Researcher: The target is an HTH hxlR-type domain-containing protein from Duganella lactea, possibly just one domain: MARNILSDRLRKLVDAGVLQMQMASDGTSYQEYVLTAQGESLFPVMVALRQWGERHLFAKGERHSVLVDRNTGKAIPQMRPHAVDGAVLPAGRTEVRKVR

The starting design is a 94-residue minibinder: SEDEELISQLARIYETNDPQRALIRVFLYALAKRESSDLSDEEFEEKLRSIFEAAIERARENGVDDDLADNAKWIIRIVARPELASALLDAILN

Co-folded model of the target and the binder:
Amino acid sequence: MARNILSDRLRKLVDAGVLQMQMASDGTSYQEYVLTAQGESLFPVMVALRQWGERHLFAKGERHSVLVDRNTGKAIPQMRPHAVDGAVLPAGRTEVRKVR
Amino acid sequence: SEDEELISQLARIYETNDPQRALIRVFLYALAKRESSDLSDEEFEEKLRSIFEAAIERARENGVDDDLADNAKWIIRIVARPELASALLDAILN
Repeated sequence: MARNILSDRLRKLVDAGVLQMQMASDGTSYQEYVLTAQGESLFPVMVALRQWGERHLFAKGERHSVLVDRNTGKAIPQMRPHAVDGAVLPAGRTEVRKVR
Repeated sequence: SEDEELISQLARIYETNDPQRALIRVFLYALAKRESSDLSDEEFEEKLRSIFEAAIERARENGVDDDLADNAKWIIRIVARPELASALLDAILN
């Protein structure tokens, strides 16, 4: 098997359980990496990253796309953590605790 | 080459019927490419943009929607920043 650094990094993502490897469906010798269910669960993370990038990384007036709700045509609301009562949970109300 | 193989794999990803899942795959491939590269931030952003443009052009030759360039632009901007790319990959791998 031909080895390169990119292939080694993609295999680490397979080992972490977010990708799985299969042979390309077009009959070539290329390996193809597809999502697992765990990988698909990254969708909310992608939305949060997209919203952050759209806010901070584009020049004013720069052309880009927007992610919308298919049913309403409206942009996805800013992703935020919420407390059990539904209120927005600010960072200052959070802390890390060990789980046993 | 590694770049030509990546261009081909990305083009096949862009040809799928599920563009939102396709973008997750593109993001993970871009993170892996960042971690496999020792280029400067500017050199890497330039290279990654060139790779994405080549992949999108190949996908367009096979009838893919014109929206893909704009839809992937945020990925390039995030992944080109090595501190963000490294932190994201570490969170995924650990």

How does it sit?

Modeller: All structures here are computed, and the binding outcomes are predictions drawn from them, not measurements. Binder helix 2 lays Ile24, Phe27, Leu28 and Tyr29 across a largely hydrophobic surface. Helix 4 sets Trp74 against target Met46, Leu49, Arg50 and Phe58, while helices 1 and 5 add further contacts. I label target residues as such; the rest are the binder's.

Researcher: Suppose someone swaps in Gln9Asp/Tyr29Phe. Is that an upgrade for binding?

Modeller: No, a predicted downgrade. Gln9 in helix 1 and Tyr29 hydrogen-bond to the backbone of target Gln31 and Tyr33, respectively. Both bonds disappear, although Phe29, lacking only the hydroxyl, keeps the ring's packing. Either loss could matter.

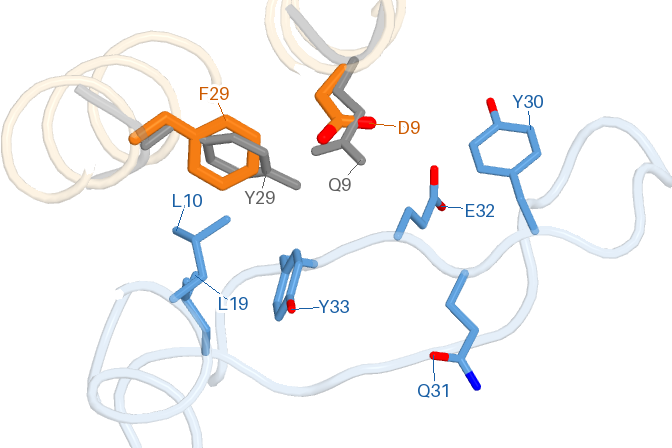
Gln9Asp/Tyr29Phe is shown near target Gln31 and Tyr33, with old side chains gray, new ones orange and target residues blue. In every panel, a dashed line is a polar contact in that particular model; the text goes by what most predictions agree on, which may be fewer bonds.

Researcher: True or false: Leu93Thr would outperform the current lead.

Modeller: True, it is predicted to. In helix 5, leucine touches target Lys12 and Leu13, whereas threonine meets target Lys12 and Ala16. A smaller, more polar residue may suit this spot near the binder's end. This candidate becomes the current lead.

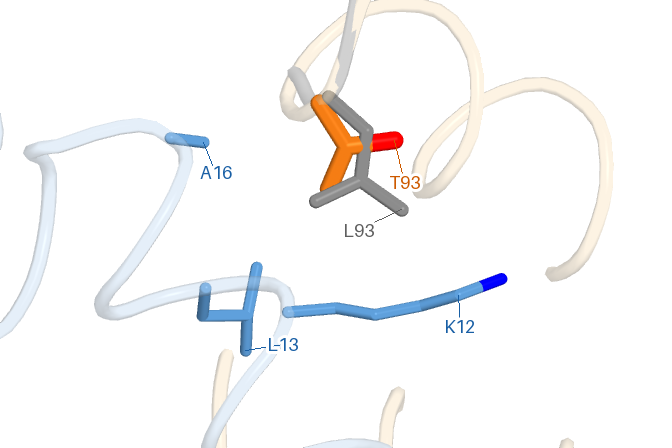
Leu93Thr is shown with target Lys12, Leu13 and Ala16.

Researcher: After Gln20Asn/Tyr29Arg, how well does it bind?

Modeller: Far less well, by prediction. In helix 2, Gln20 touches target Phe43, and Tyr29 lies against target Leu10 and Tyr33. The candidate cannot be placed reliably, so its contacts are unknown. Putting charge into a hydrophobic site is one plausible cause.

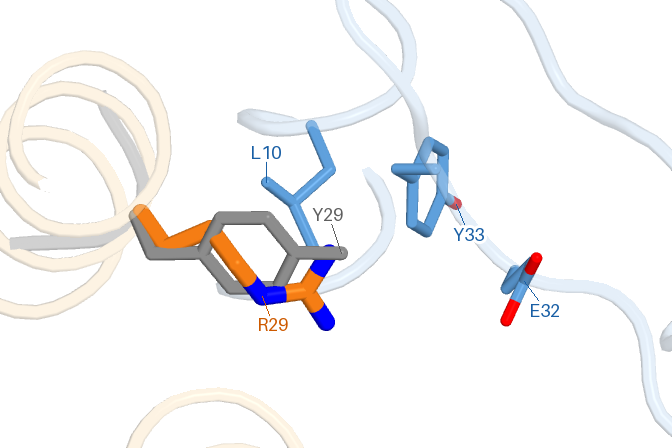
Tyr29Arg is shown with target Leu10, Glu32 and Tyr33.

Researcher: Frankly, is Glu2Trp/Gln20Lys bad news for binding?

Modeller: Yes, predicted binding suffers greatly. Glu2 in helix 1 rests on target Leu6, but tryptophan finds no lasting partner. Lys20 still touches target Phe43 while adding positive charge. The two effects cannot be separated.

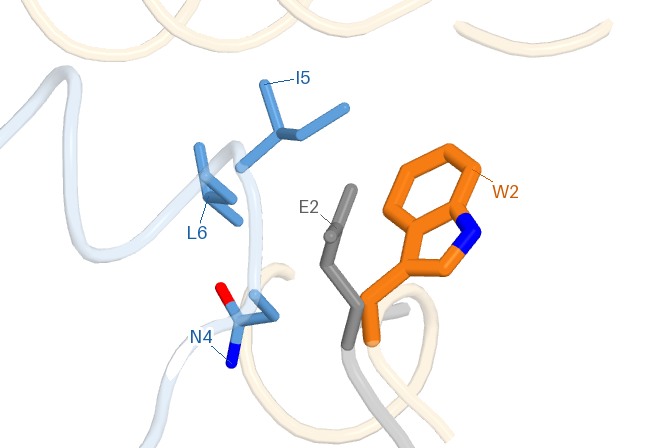
Glu2Trp is shown with target Asn4, Ile5 and Leu6.

Researcher: Is binding worse or better with Arg21Tyr?

Modeller: Neither; it is predicted to be about unchanged. Tyrosine keeps this helix 2 position against target Leu35 and Glu40 but loses the salt bridge to the latter, suggesting that bridge is dispensable. Arg21 stays.

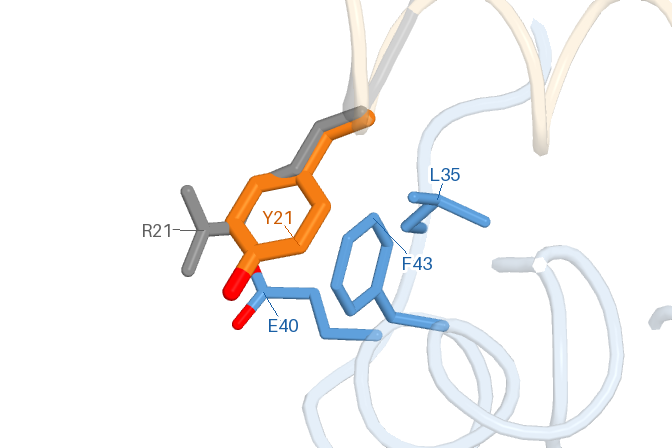
Arg21Tyr is shown with target Leu35, Glu40 and Phe43.

Researcher: Would swapping in Ser36Glu/Ile78Leu be an upgrade?

Modeller: No, a large predicted downgrade. Glu36 in helix 2 gains a salt bridge to target Arg9, but both this position and Glu2 lose target Leu6. In helix 4, Leu78 trades target Gly53 for target Trp52 and Leu57. The altered shapes may fit poorly despite the added bridge.

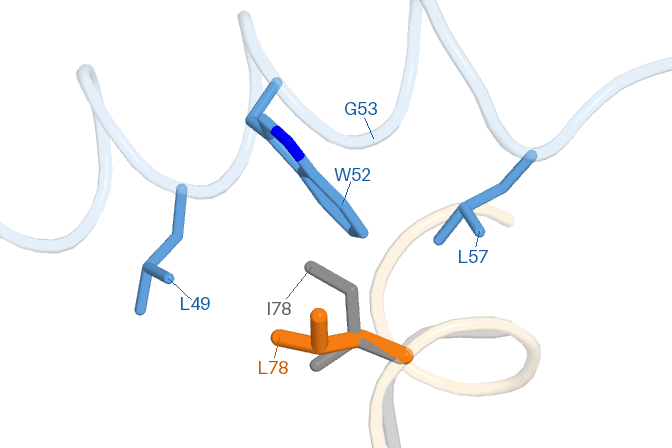
Ile78Leu is shown with target Leu49, Trp52, Gly53 and Leu57.

Researcher: True or false: Gln9Met/Leu88Glu would outperform the current lead.

Modeller: False, it is expected to underperform badly. Met9 exchanges a backbone hydrogen bond for packing against target Leu10 and Tyr33. In helix 5, Leu88 contacts target Leu49, which glutamate only grazes; charge beside that nonpolar residue may be costly. Lys73 also loses its bridge to target Glu62.

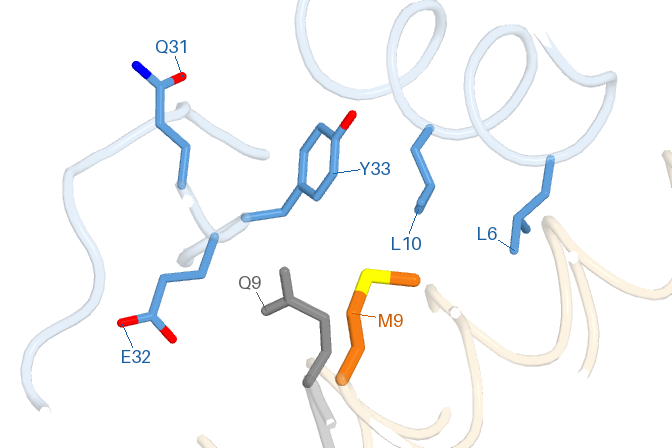
Gln9Met is shown with target Leu10, Gln31 and Tyr33.

Researcher: How well does it bind after Ala32Ile/Ile92Tyr?

Modeller: Much less well, the predictions say. Ala32 in helix 2 nestles against target Arg9 and Leu10, and Ile92 in helix 5 against target Val18. Both replacements are bulkier, so crowding is plausible, but no dependable arrangement emerges to confirm it.

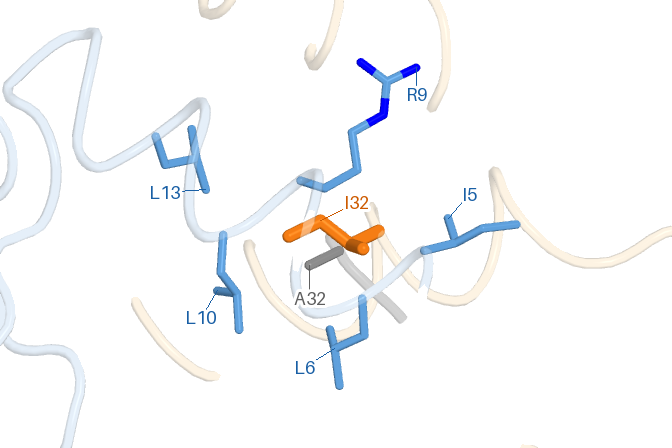
Ala32Ile is shown with target Arg9, Leu10 and Leu13.

Researcher: Is Glu2Ser/Ile92Ser bad news?

Modeller: Yes, modelled binding falls sharply. Ser2 hardly reaches target Leu6, and Ser92 loses target Val18. Leu88, Leu89 and Thr93 also shed contacts, suggesting that helix 5 loosens without a hydrophobic residue at 92, though either substitution could contribute.

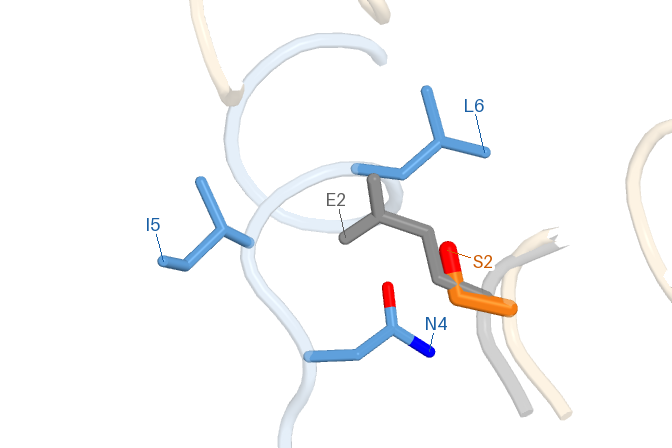
Glu2Ser is shown with target Asn4, Ile5 and Leu6.

Researcher: Worse or better with Asp70Gln?

Modeller: Neither, by prediction. This helix 4 position loses its salt bridge to target Arg63, while its backbone still hydrogen-bonds to target Ser65. The charge seems to add little, and the current lead stands.

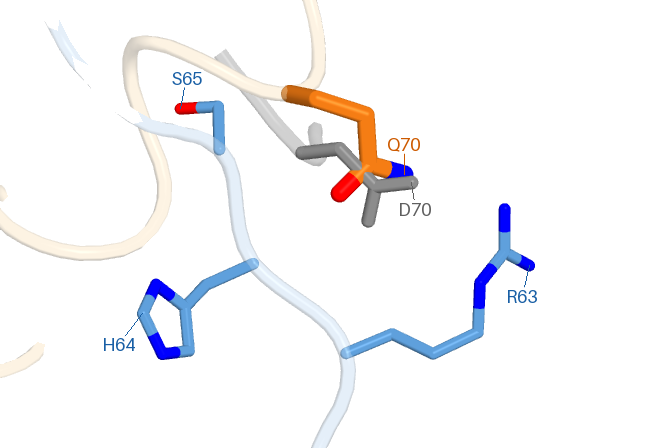
Asp70Gln is shown with target Arg63, His64 and Ser65.

Researcher: Suppose Arg77Lys/Leu89Tyr goes in. Is that an upgrade?

Modeller: Yes, a predicted upgrade. In helix 4, Lys77 keeps the salt bridge to target Glu62 but loses a hydrogen bond to the backbone of target Leu57. In helix 5, Tyr89 retains target Leu13, adds target Lys12 and Arg9, and hydrogen-bonds to the latter's backbone. Its longer reach may help, but neighbouring contacts shift too, and neither substitution is isolated. Both carry forward.

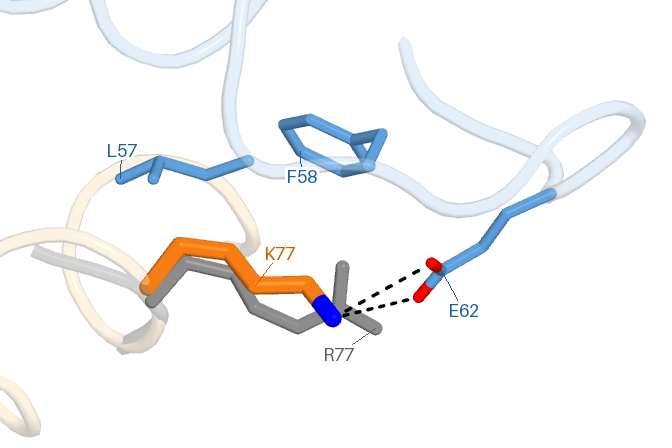
Arg77Lys is shown with target Leu57, Phe58 and Glu62.

Researcher: True or false: Phe27Tyr would outperform the current lead.

Modeller: False, its computed binding is far worse. Either ring in helix 2 contacts target Met46 and Leu49, although Leu88 now loses the latter. The only addition is a hydroxyl, which is probably costly to bury among nonpolar side chains.

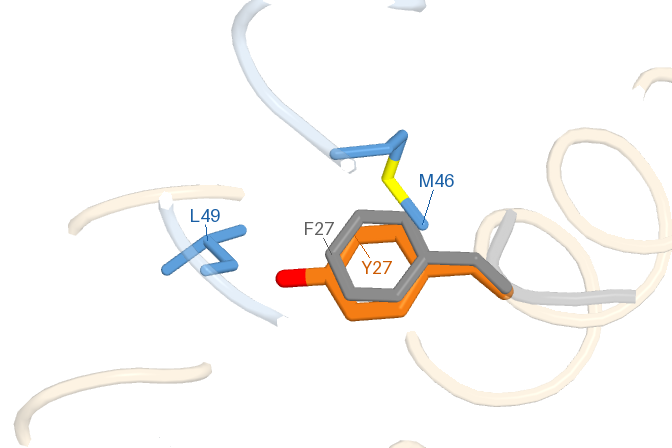
Phe27Tyr is shown with target Met46 and Leu49.

Researcher: After Ile24Val/Asn71Asp, how well does it bind?

Modeller: About as well as before, by prediction. Val24 in helix 2 keeps target Leu35 and Phe43 and adds target Leu42 and Met46. Asp71 in helix 4 turns a hydrogen bond with target Arg50 into a salt bridge. Trp74 and Leu88 lose packing, perhaps offsetting those gains. Neither substitution is kept.

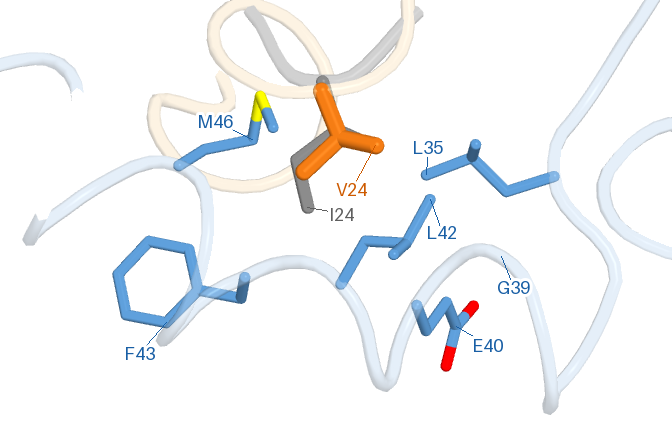
Ile24Val is shown with target Leu35, Leu42, Phe43 and Met46.

Researcher: Plainly, is Asp70Asn bad news?

Modeller: No, the predicted news is neutral. Asparagine keeps the contacts with target His64 and Ser65 but drops the bridge to target Arg63. As with glutamine, the charge looks optional. Asp70 stays.

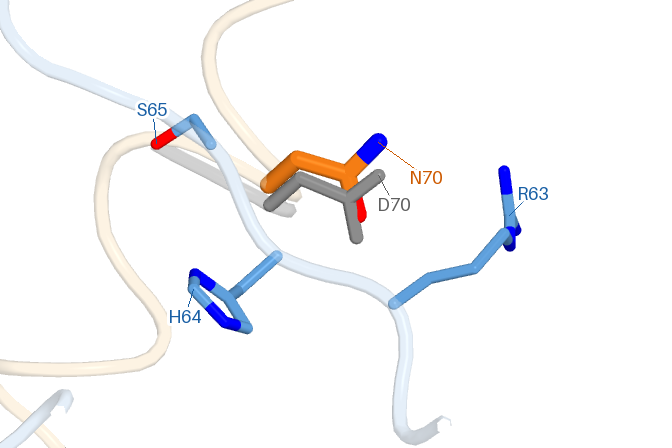
Asp70Asn is shown with target Arg63, His64 and Ser65.

Researcher: Is binding worse or better with Arg12His?

Modeller: Neither; modelled binding is about the same. Arg12 in helix 1 touches target Tyr30 and pairs with target Glu32, while histidine holds no consistent contact. Those interactions apparently contribute little. The current lead stands.

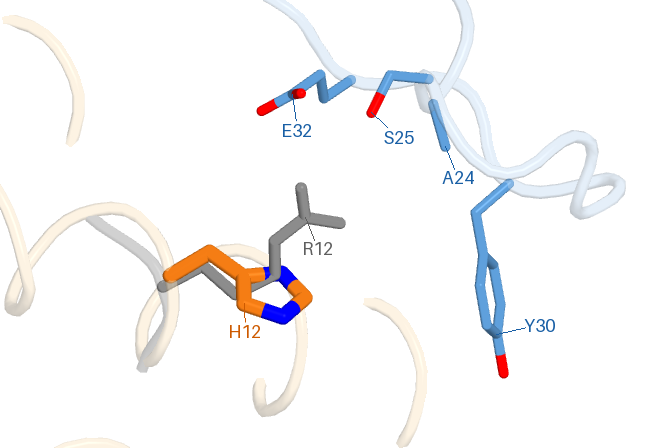
Arg12His is shown with target Tyr30 and Glu32.

Researcher: Would Phe27Tyr/Lys73Arg be an upgrade?

Modeller: No, a large predicted downgrade. Tyr27 and Trp74 lose target Leu49. In helix 4, Arg73 gives up lysine's hydrogen bond to the backbone of target Arg63 and brings like charges together. Since Phe27Tyr fares badly alone, Arg73's share is unclear.

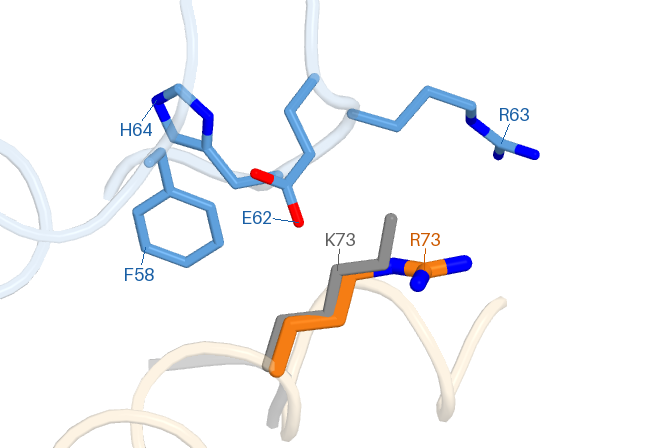
Lys73Arg is shown with target Phe58, Glu62 and Arg63.

Researcher: True or false: Gln20Trp/Leu23Glu would outperform the current lead.

Modeller: True, it is expected to bind better. Both original helix 2 residues merely brush the target. Trp20 now lies against target Glu40 and Phe43, and Glu23 forms a salt bridge with target Arg50, which loses its hydrogen bond to Asn71. Broader packing and complementary charge may both help, and both substitutions are kept.

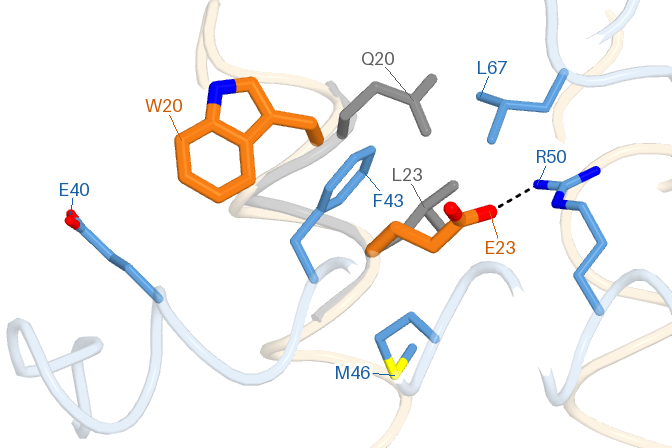
Gln20Trp/Leu23Glu is shown with target Glu40, Phe43 and Arg50.

Researcher: Which design is best overall?

Modeller: The one carrying Gln20Trp/Leu23Glu/Arg77Lys/Leu89Tyr/Leu93Thr, predicted to bind far better than the start, with a confidently modelled interface: SEDEELISQLARIYETNDPWRAEIRVFLYALAKRESSDLSDEEFEEKLRSIFEAAIERARENGVDDDLADNAKWIIKIVARPELASALYDAITN

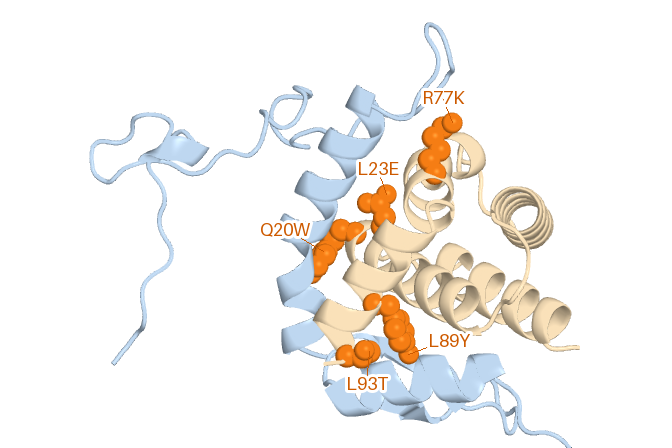
The final complex is shown with the target pale blue, the binder pale orange and the substituted side chains as orange spheres.

Researcher: What does this target want from a binder?

Modeller: The predictions favor a hydrophobic centre built from binder positions 24, 27, 28 and 74, with phenylalanine at 27 facing target Met46 and Leu49. Around it, they favor threonine at 93, tryptophan at 20 together with glutamate at 23, and lysine at 77 together with tyrosine at 89. The salt bridges from 12, 21 and 70 each appear replaceable.

The clearest thing to avoid is a hydroxyl on the ring at 27. Less certainly, because the evidence comes from paired substitutions, the predictions favor keeping Glu2, hydrogen-bonding Gln9 and Tyr29, small residues at 32 and 36, and nonpolar Ile78, Leu88 and Ile92.